# Fitting a nanobody to a K Homology domain-containing protein

The target is a K Homology domain-containing protein from Candidatus Fonsibacter sp. PEL4, or possibly one domain of it. Its binding site combines helical surfaces with a short loop.

Target sequence: MTEENLSKAIGRRGQNVRLASKIMNYEIDIFTEKEETEKRQLDFKDKTDTFIKNLEVDETLGQLLVAIGFSSIKEIHEAKLEDISKIEGLDSGTAKELKERASEYLIKEKENMSKKLNELGLEDALINFKGVTPGMLVTLGEKKIKTLKDFAELSTDELIGGYDEKQGKRFKIDGYLEEFALTKKEAEDLIMNARNLIFN

Starting nanobody: QVQLQESGGGLVQAGGSLRLSCAGSGRLSDFYAVAWFRQAPGKEREFVSSINMEEGITVYRDSVKGRFTIARDNAANAVYLQMNSLKPEDTAVYYCAASDGDIIYGYWGQGTQVTVSS

The two are predicted to dock like this:
């Protein structure tokens, strides 16, 4: 049921409290379905654009790669040639070229990441700390968290975001790694492990 | 328990090259990272270079960038430090160290001496 149709239905049905609650639940369900659909469409487009840009494929092939289940260039690199060749109309030569391009991209990304990390001047203990990915390390370094001690002194809310209270008012704490979608438990574990290495 | 052993040290003239090797009694690719440290007489041990064993990300101390290269060879079960354009200030005992994720550098070799003469 579309959002528009339900809204029109509400306007015609009158003022019964029980009916209003039921219609409200339908509107909540419709918004949730719309939001999930939009998220899936954005996700599909982002993956497609990644393949177009970094594998130099056209939009049709990029969409087909996502449609058969590839979420990343790494997955294409790791896939068996025969699994890539399942794409309708794709010959084995093109499938082989896709794997070669995926491998070349990953090598280049690794080199760029190594260069970036060296330029940021991060402490070796932080760089080699278990559970912090290279992308997280770049973000930490750009935000001036450069040592394992700096990391270990963060609160969970400072790492992933949260809320705090001052004089009866709530305010947002922006997280250094908020964009990486760490769970609260994952963030707590990382900080606790870092503290164990630094302070015990 | 994995043991680390360095080799390849020695005496070399300034401007020369050496290649250090770190071997393990177990698979080095099972570590999260392998690193090289060095310690000159009367100085604190200092980081030289590291390689992430899963993604191959490499890191270097500023004073060795462009002269030293860390690399892994999983088939040979080894990590190498290629040292080019060596300077007298590179003289030190070089140590291989590894992180297993529970201790950042919980595994150490016994070291190999590198001496760079002027």
């Amino acid at each position: 049921m579309t959002e528009e149709n339900l809204s029109k239905a509400i306007g015609r049905r009158g003022q019964n409290v029980r009916l209003a609650s039921k219609i409200m639940n339908y509107e909540i369900d419709i918004f949730t379905e719309k939001e999930e659909t939009e998220k899936r469409q954005l996700d599909f487009k982002d993956k497609t654009d990644t393949f177009i840009k970094n594998l130099e494929v056209d939009e049709t092939l990029g969409q087909l790669l996502v449609a058969i289940g590839f979420s990343s260039i790494k997955e294409i690199h790791e896939a068996k040639l025969e699994d890539i060749s399942k794409i309708e109309g794709l010959d084995s030569g093109t499938a082989k070229e896709l794997k070669e391009r995926a491998s070349e991209y990953l090598i280049k990304e690794k080199e760029n990441m190594s260069k970036k990390l060296n330029e940021l001047g991060l402490e070796d203990a932080l760089i080699n700390f278990k559970g912090v990915t290279p992308g997280m390390l770049v973000t930490l370094g750009e935000k001036k968290i450069k040592t394992l001690k700096d990391f270990a002194e963060l609160s969970t809310d400072e790492l992933i975001g949260g809320y705090d209270e001052k004089q009866g008012k709530r305010f947002k704490i922006d997280g250094y790694l908020e964009e990486f979608a760490l769970t609260k438990k994952e963030a707590e574990d990382l900080i606790m492990n870092a503290r164990n290495l630094i302070f015990n | 328990q994995v043991q680390l052993q360095e080799s390849g040290g020695g005496l070399v003239q300034a401007g020369g090259s050496l290649r250090l090797s770190c071997a393990g009694s177990g698979r080095l690719s099972d570590f999260y990272a392998v690193a090289w440290f060095r310690q000159a007489p009367g100085k604190e041990r200092e980081f030289v270079s590291s390689i992430n064993m899963e993604e191959g990300i490499t890191v270097y101390r500023d004073s060795v960038k462009g002269r030293f290269t860390i690399a892994r060879d999983n088939a040979a079960n080894a990590v190498y430090l290629q040292m080019n354009s060596l300077k007298p200030e590179d003289t030190a005992v070089y140590y291989c160290a590894a992180s297993d994720g529970d201790i950042i550098y919980g595994y150490w070799g016994q070291g190999t001496q590198v001496t760079v003469s002027s």

Numbering runs sequentially along each chain and follows no antibody scheme. Every structure and every effect on binding described here is predicted by computation, not measured.

At the start, the binder's CDR2 lies along the target helix bearing K110, M113, S114 and N118, and also reaches target I127, N128 and P134. CDR1 meets target N128 and K130, while CDR3 meets D124, A125, N128 and L197. The framework adds contacts with target D124 and N118.

Each variant makes one swap in the incumbent, the best binder so far.

## The contacts of CDR2 and CDR1

What happens when T58→Q lengthens a polar side chain in CDR2?

Result: The modelled interface deteriorates. T58 hydrogen-bonds through its backbone to target S114 and N118, whereas the variant cannot be placed reliably. Glutamine has the same backbone groups, so threonine's branched side chain may help to position them. The starting design remains the incumbent.

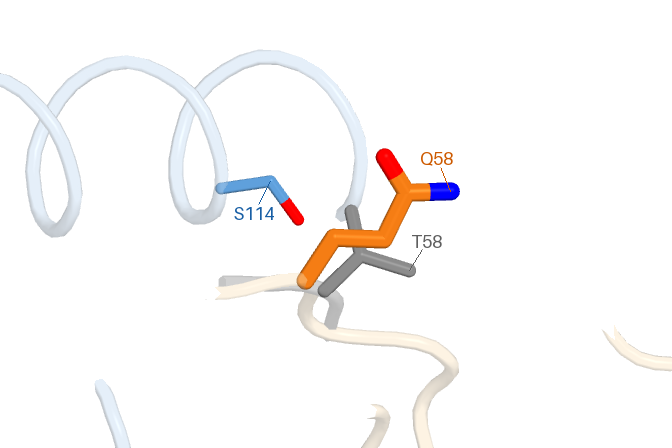
T58→Q is shown near target S114, with the old side chain in gray, the new one in orange and the target residue in blue. The close-ups each come from a single predicted structure, whose polar contacts are dashed; the description keeps to bonds found in a majority of the models.

How does CDR1 respond to A33→P?

Result: The modelled interface deteriorates sharply, and alanine stays. A33 rests against target N128, but with proline no dependable binding arrangement emerges. Proline restricts the backbone and removes its amide hydrogen, either of which could disturb this close approach.

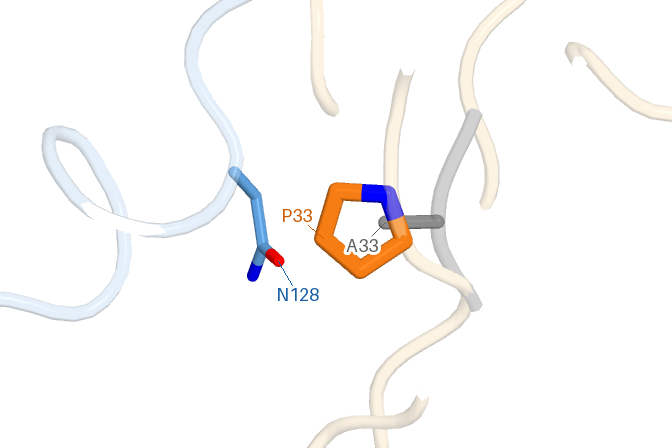
A33→P appears beside target N128, with the variant laid onto the incumbent's pose.

## The edge of CDR3

What comes of removing a charge from CDR3 with D102→L?

Result: The modelled interface is essentially unchanged, so the swap is not kept. Aspartate and leucine both merely graze target L197, which suggests that the charge matters little here and that leucine finds little surface to bury.

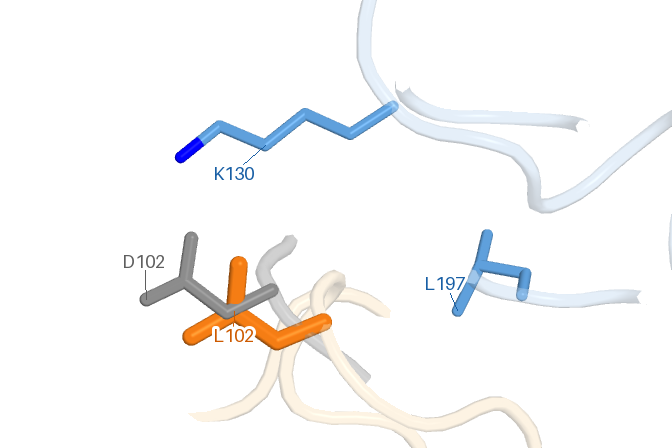
D102→L is shown with target K130 and L197.

And what of an aromatic ring at that position, D102→F?

Result: This time the modelled interface deteriorates greatly, and D102 remains. Its glancing contact with target L197 gives way to a complex of uncertain geometry. Since leucine is tolerated, the ring's size or shape is a likelier cause than the lost charge.

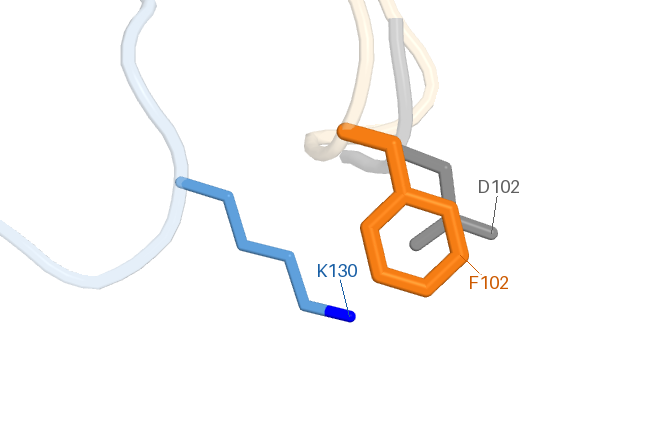
D102→F is superimposed on the incumbent's pose near target K130.

## CDR2 along the helices and loop

Suppose CDR2 takes a polar amide through I57→Q. What follows?

Result: A large deterioration of the modelled interface follows, and isoleucine is retained. I57 nestles among target K110, M113, S114 and P134, while the variant has no trustworthy placement. The patch offers a good deal of nonpolar surface, where an amide would probably shed water without finding adequate partners.

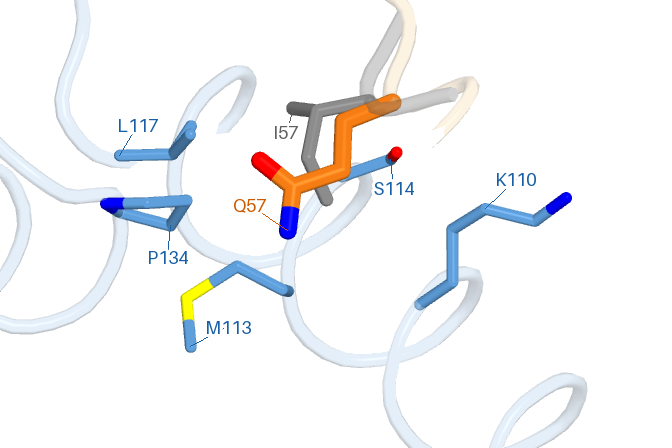
I57→Q, laid onto the incumbent's pose, is shown among target K110, M113, S114, L117 and P134.

What does E55→W do nearby in CDR2?

Result: The modelled interface improves greatly, and this variant becomes the incumbent. Glutamate lies against target P134; tryptophan covers T133 as well and hydrogen-bonds to the backbone of V132. A broad ring carrying an NH donor plausibly suits a proline next to an accessible backbone carbonyl.

Other binder residues adjust too. S50 gains a hydrogen bond to target D124, N52 gains one to N128, and I57 reaches L117. Meanwhile, binder I104 loses contact with target A125, and Y105 loses its bond to N128.

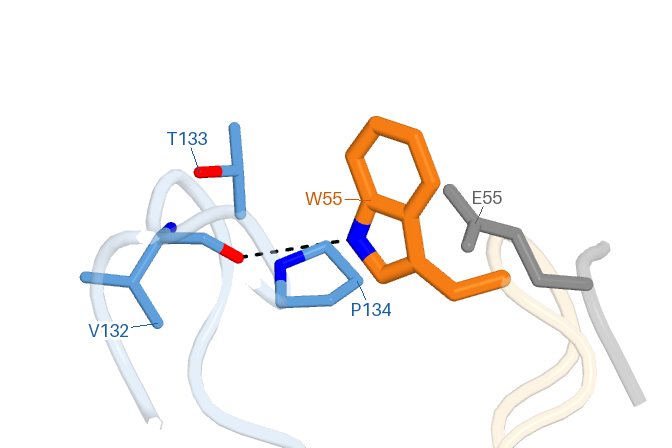
E55→W is shown with target V132, T133 and P134.

With W55 carried forward, how does V59→P fare in CDR2?

Result: The modelled interface holds about level, and valine stays. Either residue leans on target I127. Binder S50, N52 and T58 lose hydrogen bonds to target D124, N128 and N118, respectively. In possible compensation, binder Y32 touches N128, Y105 bonds to it again, and I104 returns to target A125.

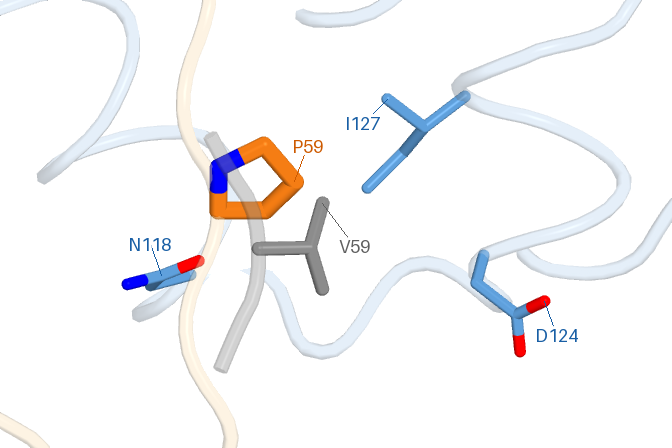
V59→P appears with target N118, D124 and I127.

## Around target D124 and N128

What if Y105→I exchanges an aromatic side chain in CDR3 for an aliphatic one?

Result: The modelled interface deteriorates severely, so the swap is dropped. Y105 both presses against target D124 and hydrogen-bonds to it. The variant's binding geometry is unresolved, but isoleucine has neither the reach nor the hydroxyl to play that role.

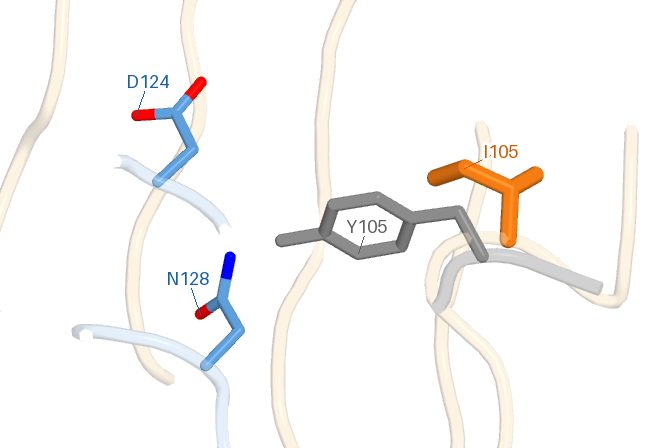
Y105→I is shown near target D124 and N128.

Where does N52→F, in CDR2, take the design?

Result: It brings a steep deterioration of the modelled interface, and asparagine stays. N52 hydrogen-bonds to target N128, whereas the variant finds no convincing fit. Phenylalanine cannot supply that bond and may also crowd the site.

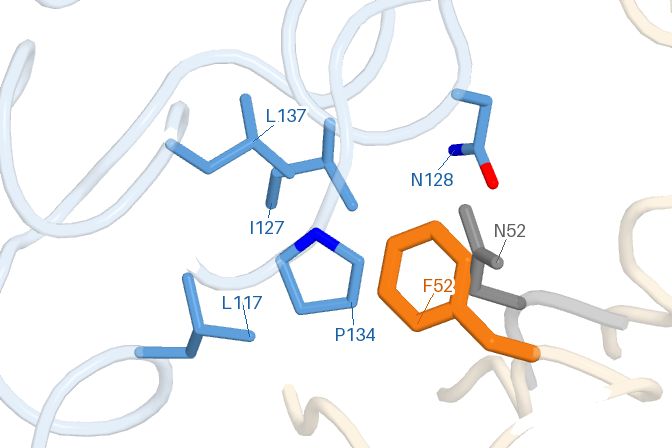
N52→F is shown amid target L117, I127, N128, P134 and L137.

## Target L197 and the K130 loop

How does the larger side chain of I104→F serve CDR3?

Result: Little changes in the quality of the modelled interface, and the incumbent stands. Isoleucine contacts target L148 and L197; phenylalanine keeps both and adds A125 and N128. Binder Y32 also gains contact with target N128 and F129, while framework Y60 loses its backbone bond to target N118. Wider contact need not mean stronger predicted binding.

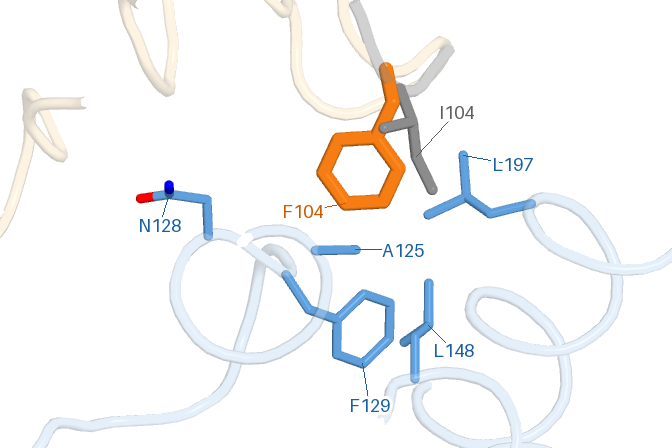
I104→F appears with target A125, N128, F129, L148 and L197.

What is the effect of Y32→Q in CDR1?

Result: The modelled interface improves, and Q32 joins W55 in the incumbent. Tyrosine lies against target K130 and hydrogen-bonds to it, while glutamine keeps the contact without the bond, so the local change does not explain the gain.

Elsewhere, binder N52 gains a hydrogen bond to the backbone of target I127, and T58 adds one to S114. Binder S50 and Y60 lose theirs to target N128 and N118, respectively. The benefit may lie in this resettling of CDR2.

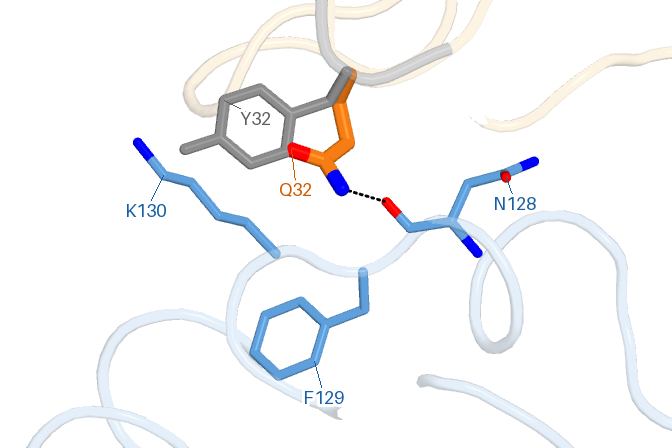
Y32→Q is shown beside target N128, F129 and K130.

## CDR1 and CDR2 across the site

What happens when W55→L puts leucine at the target's loop?

Result: The modelled interface deteriorates, and tryptophan is kept. Leucine still touches target P134 but gives up the T133 contact and the backbone bond to V132. Being hydrophobic is apparently not enough to match tryptophan.

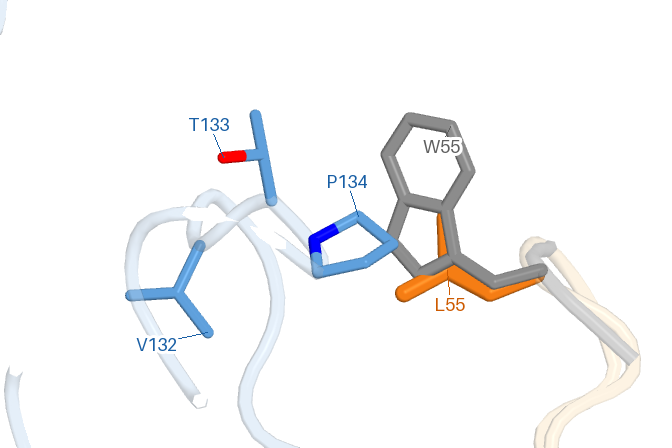
W55→L is shown with target V132, T133 and P134.

How does a long, charged side chain fare in CDR1, with A33→R?

Result: There is a major deterioration in the modelled interface, leaving the incumbent in place. Alanine's methyl group sits against target N128, and the arginine variant cannot be positioned with confidence. There may be too little room for it.

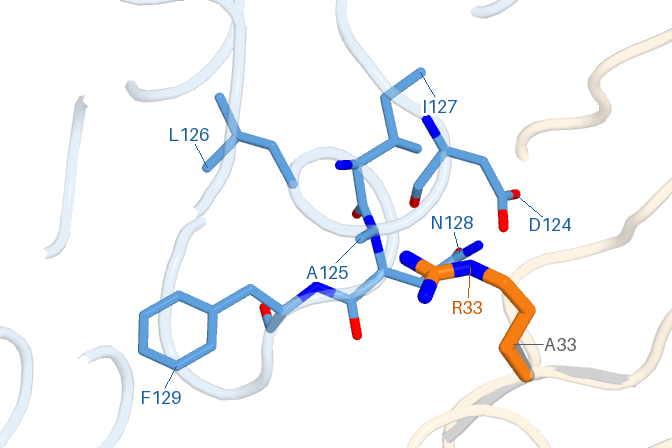
A33→R is overlaid on the incumbent's pose beside target residues D124 through F129.

What follows from shrinking a CDR2 side chain with I57→S?

Result: The modelled interface deteriorates heavily, and the swap is discarded. In this incumbent, I57 fits against target M113, S114, L117 and I127; serine only brushes L117, I127 and P134. The binder shifts, and T58 loses its backbone bonds to target S114 and N118. Framework R72 moves clear of the like-charged target K110, but any relief is insufficient. Together with the glutamine variant, this points to I57 as a hydrophobic anchor.

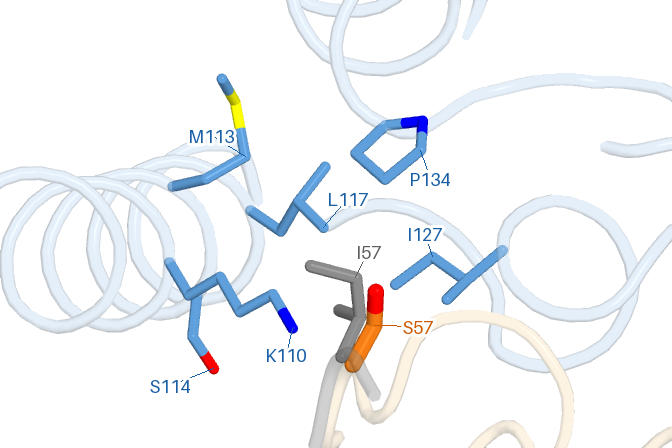
I57→S appears among target K110, M113, S114, L117, I127 and P134.

What does a β-branched side chain do in CDR2, with W55→I?

Result: As with leucine, the modelled interface deteriorates and W55 stays. Isoleucine retains target P134 but neither covers T133 nor bonds to V132. Both aliphatic swaps suggest that tryptophan's breadth, its donor, or both are what count.

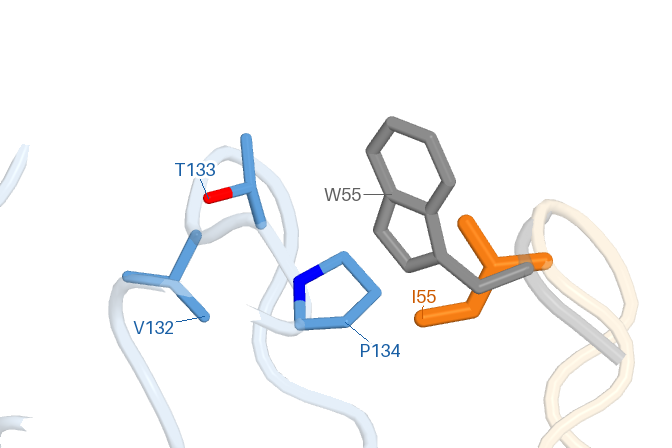
W55→I is shown with target V132, T133 and P134.

How does N52→S, one polar side chain for another, play out in CDR2?

Result: The modelled interface deteriorates by a wide margin, so N52 remains. Asparagine hydrogen-bonds to target N128 and the I127 backbone, which serine scarcely reaches. Binder E54 gains a bond to the backbone of target G131, but T58 loses its bond to N118, and I104 and Y105 no longer press on L197 and D124, respectively. Taken with phenylalanine, this suggests that both length and polarity matter here.

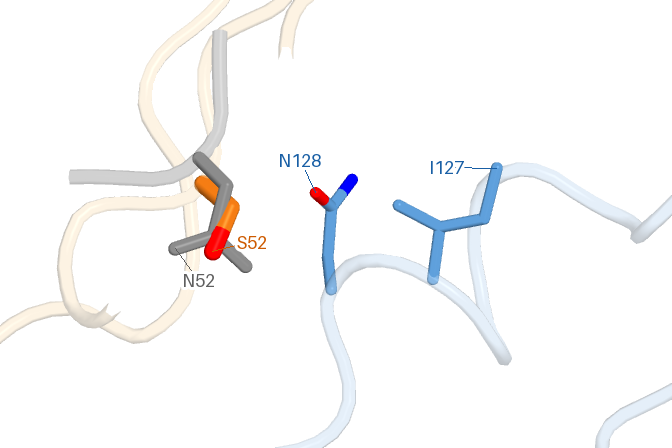
N52→S is shown next to target I127 and N128.

What difference does an added hydroxyl make in CDR1, with A33→S?

Result: The modelled interface deteriorates, and alanine is retained. Both residues touch target N128, so the contacts offer no explanation. Partly burying an unpaired hydroxyl is one possible cost.

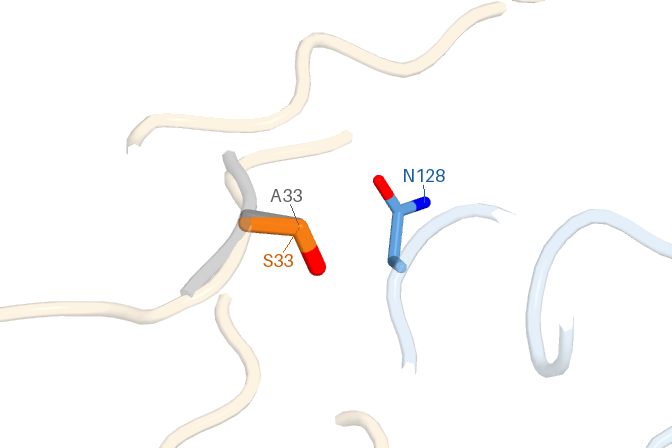
A33→S appears beside target N128.

## The interface as a whole

The best design carries E55→W and Y32→Q. Its modelled interface improves greatly on the starting one, and its geometry is predicted with moderate confidence.

Final nanobody: QVQLQESGGGLVQAGGSLRLSCAGSGRLSDFQAVAWFRQAPGKEREFVSSINMEWGITVYRDSVKGRFTIARDNAANAVYLQMNSLKPEDTAVYYCAASDGDIIYGYWGQGTQVTVSS

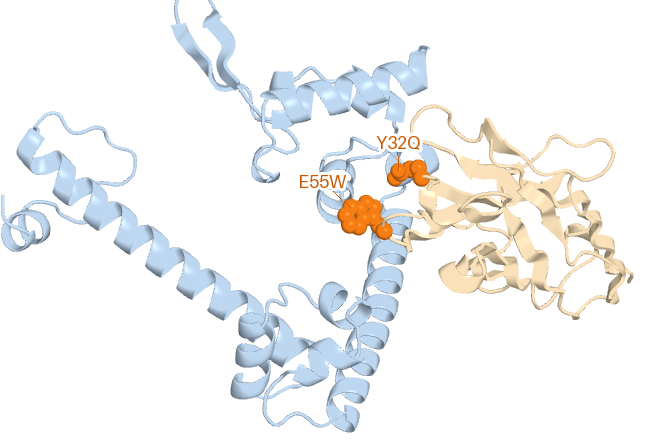
The whole final complex shows the target in pale blue and the binder in pale orange, with the changed side chains, Q32 and W55, as orange spheres.

What, then, does this target want from a binder? The predictions favor an interface carried largely by CDR2. They prefer tryptophan at 55, covering target T133 and P134 while bonding to the V132 backbone, and hydrophobic isoleucine at 57, against M113, L117 and I127. Asparagine at 52 supplies an amide that reaches target I127 and N128, and threonine at 58 bonds to the helix at S114 and N118.

Outside CDR2, the predictions favor a small alanine at 33, glutamine over tyrosine at 32, and a tyrosine at 105 that can bond to target D124. Proline at 59, leucine at 102 and phenylalanine at 104 are tolerated without clear gain.

The swaps they disfavor are polar replacements at 57, aliphatic ones at 55 or 105, phenylalanine or serine at 52, glutamine at 58, phenylalanine at 102, and proline, arginine or even serine at 33.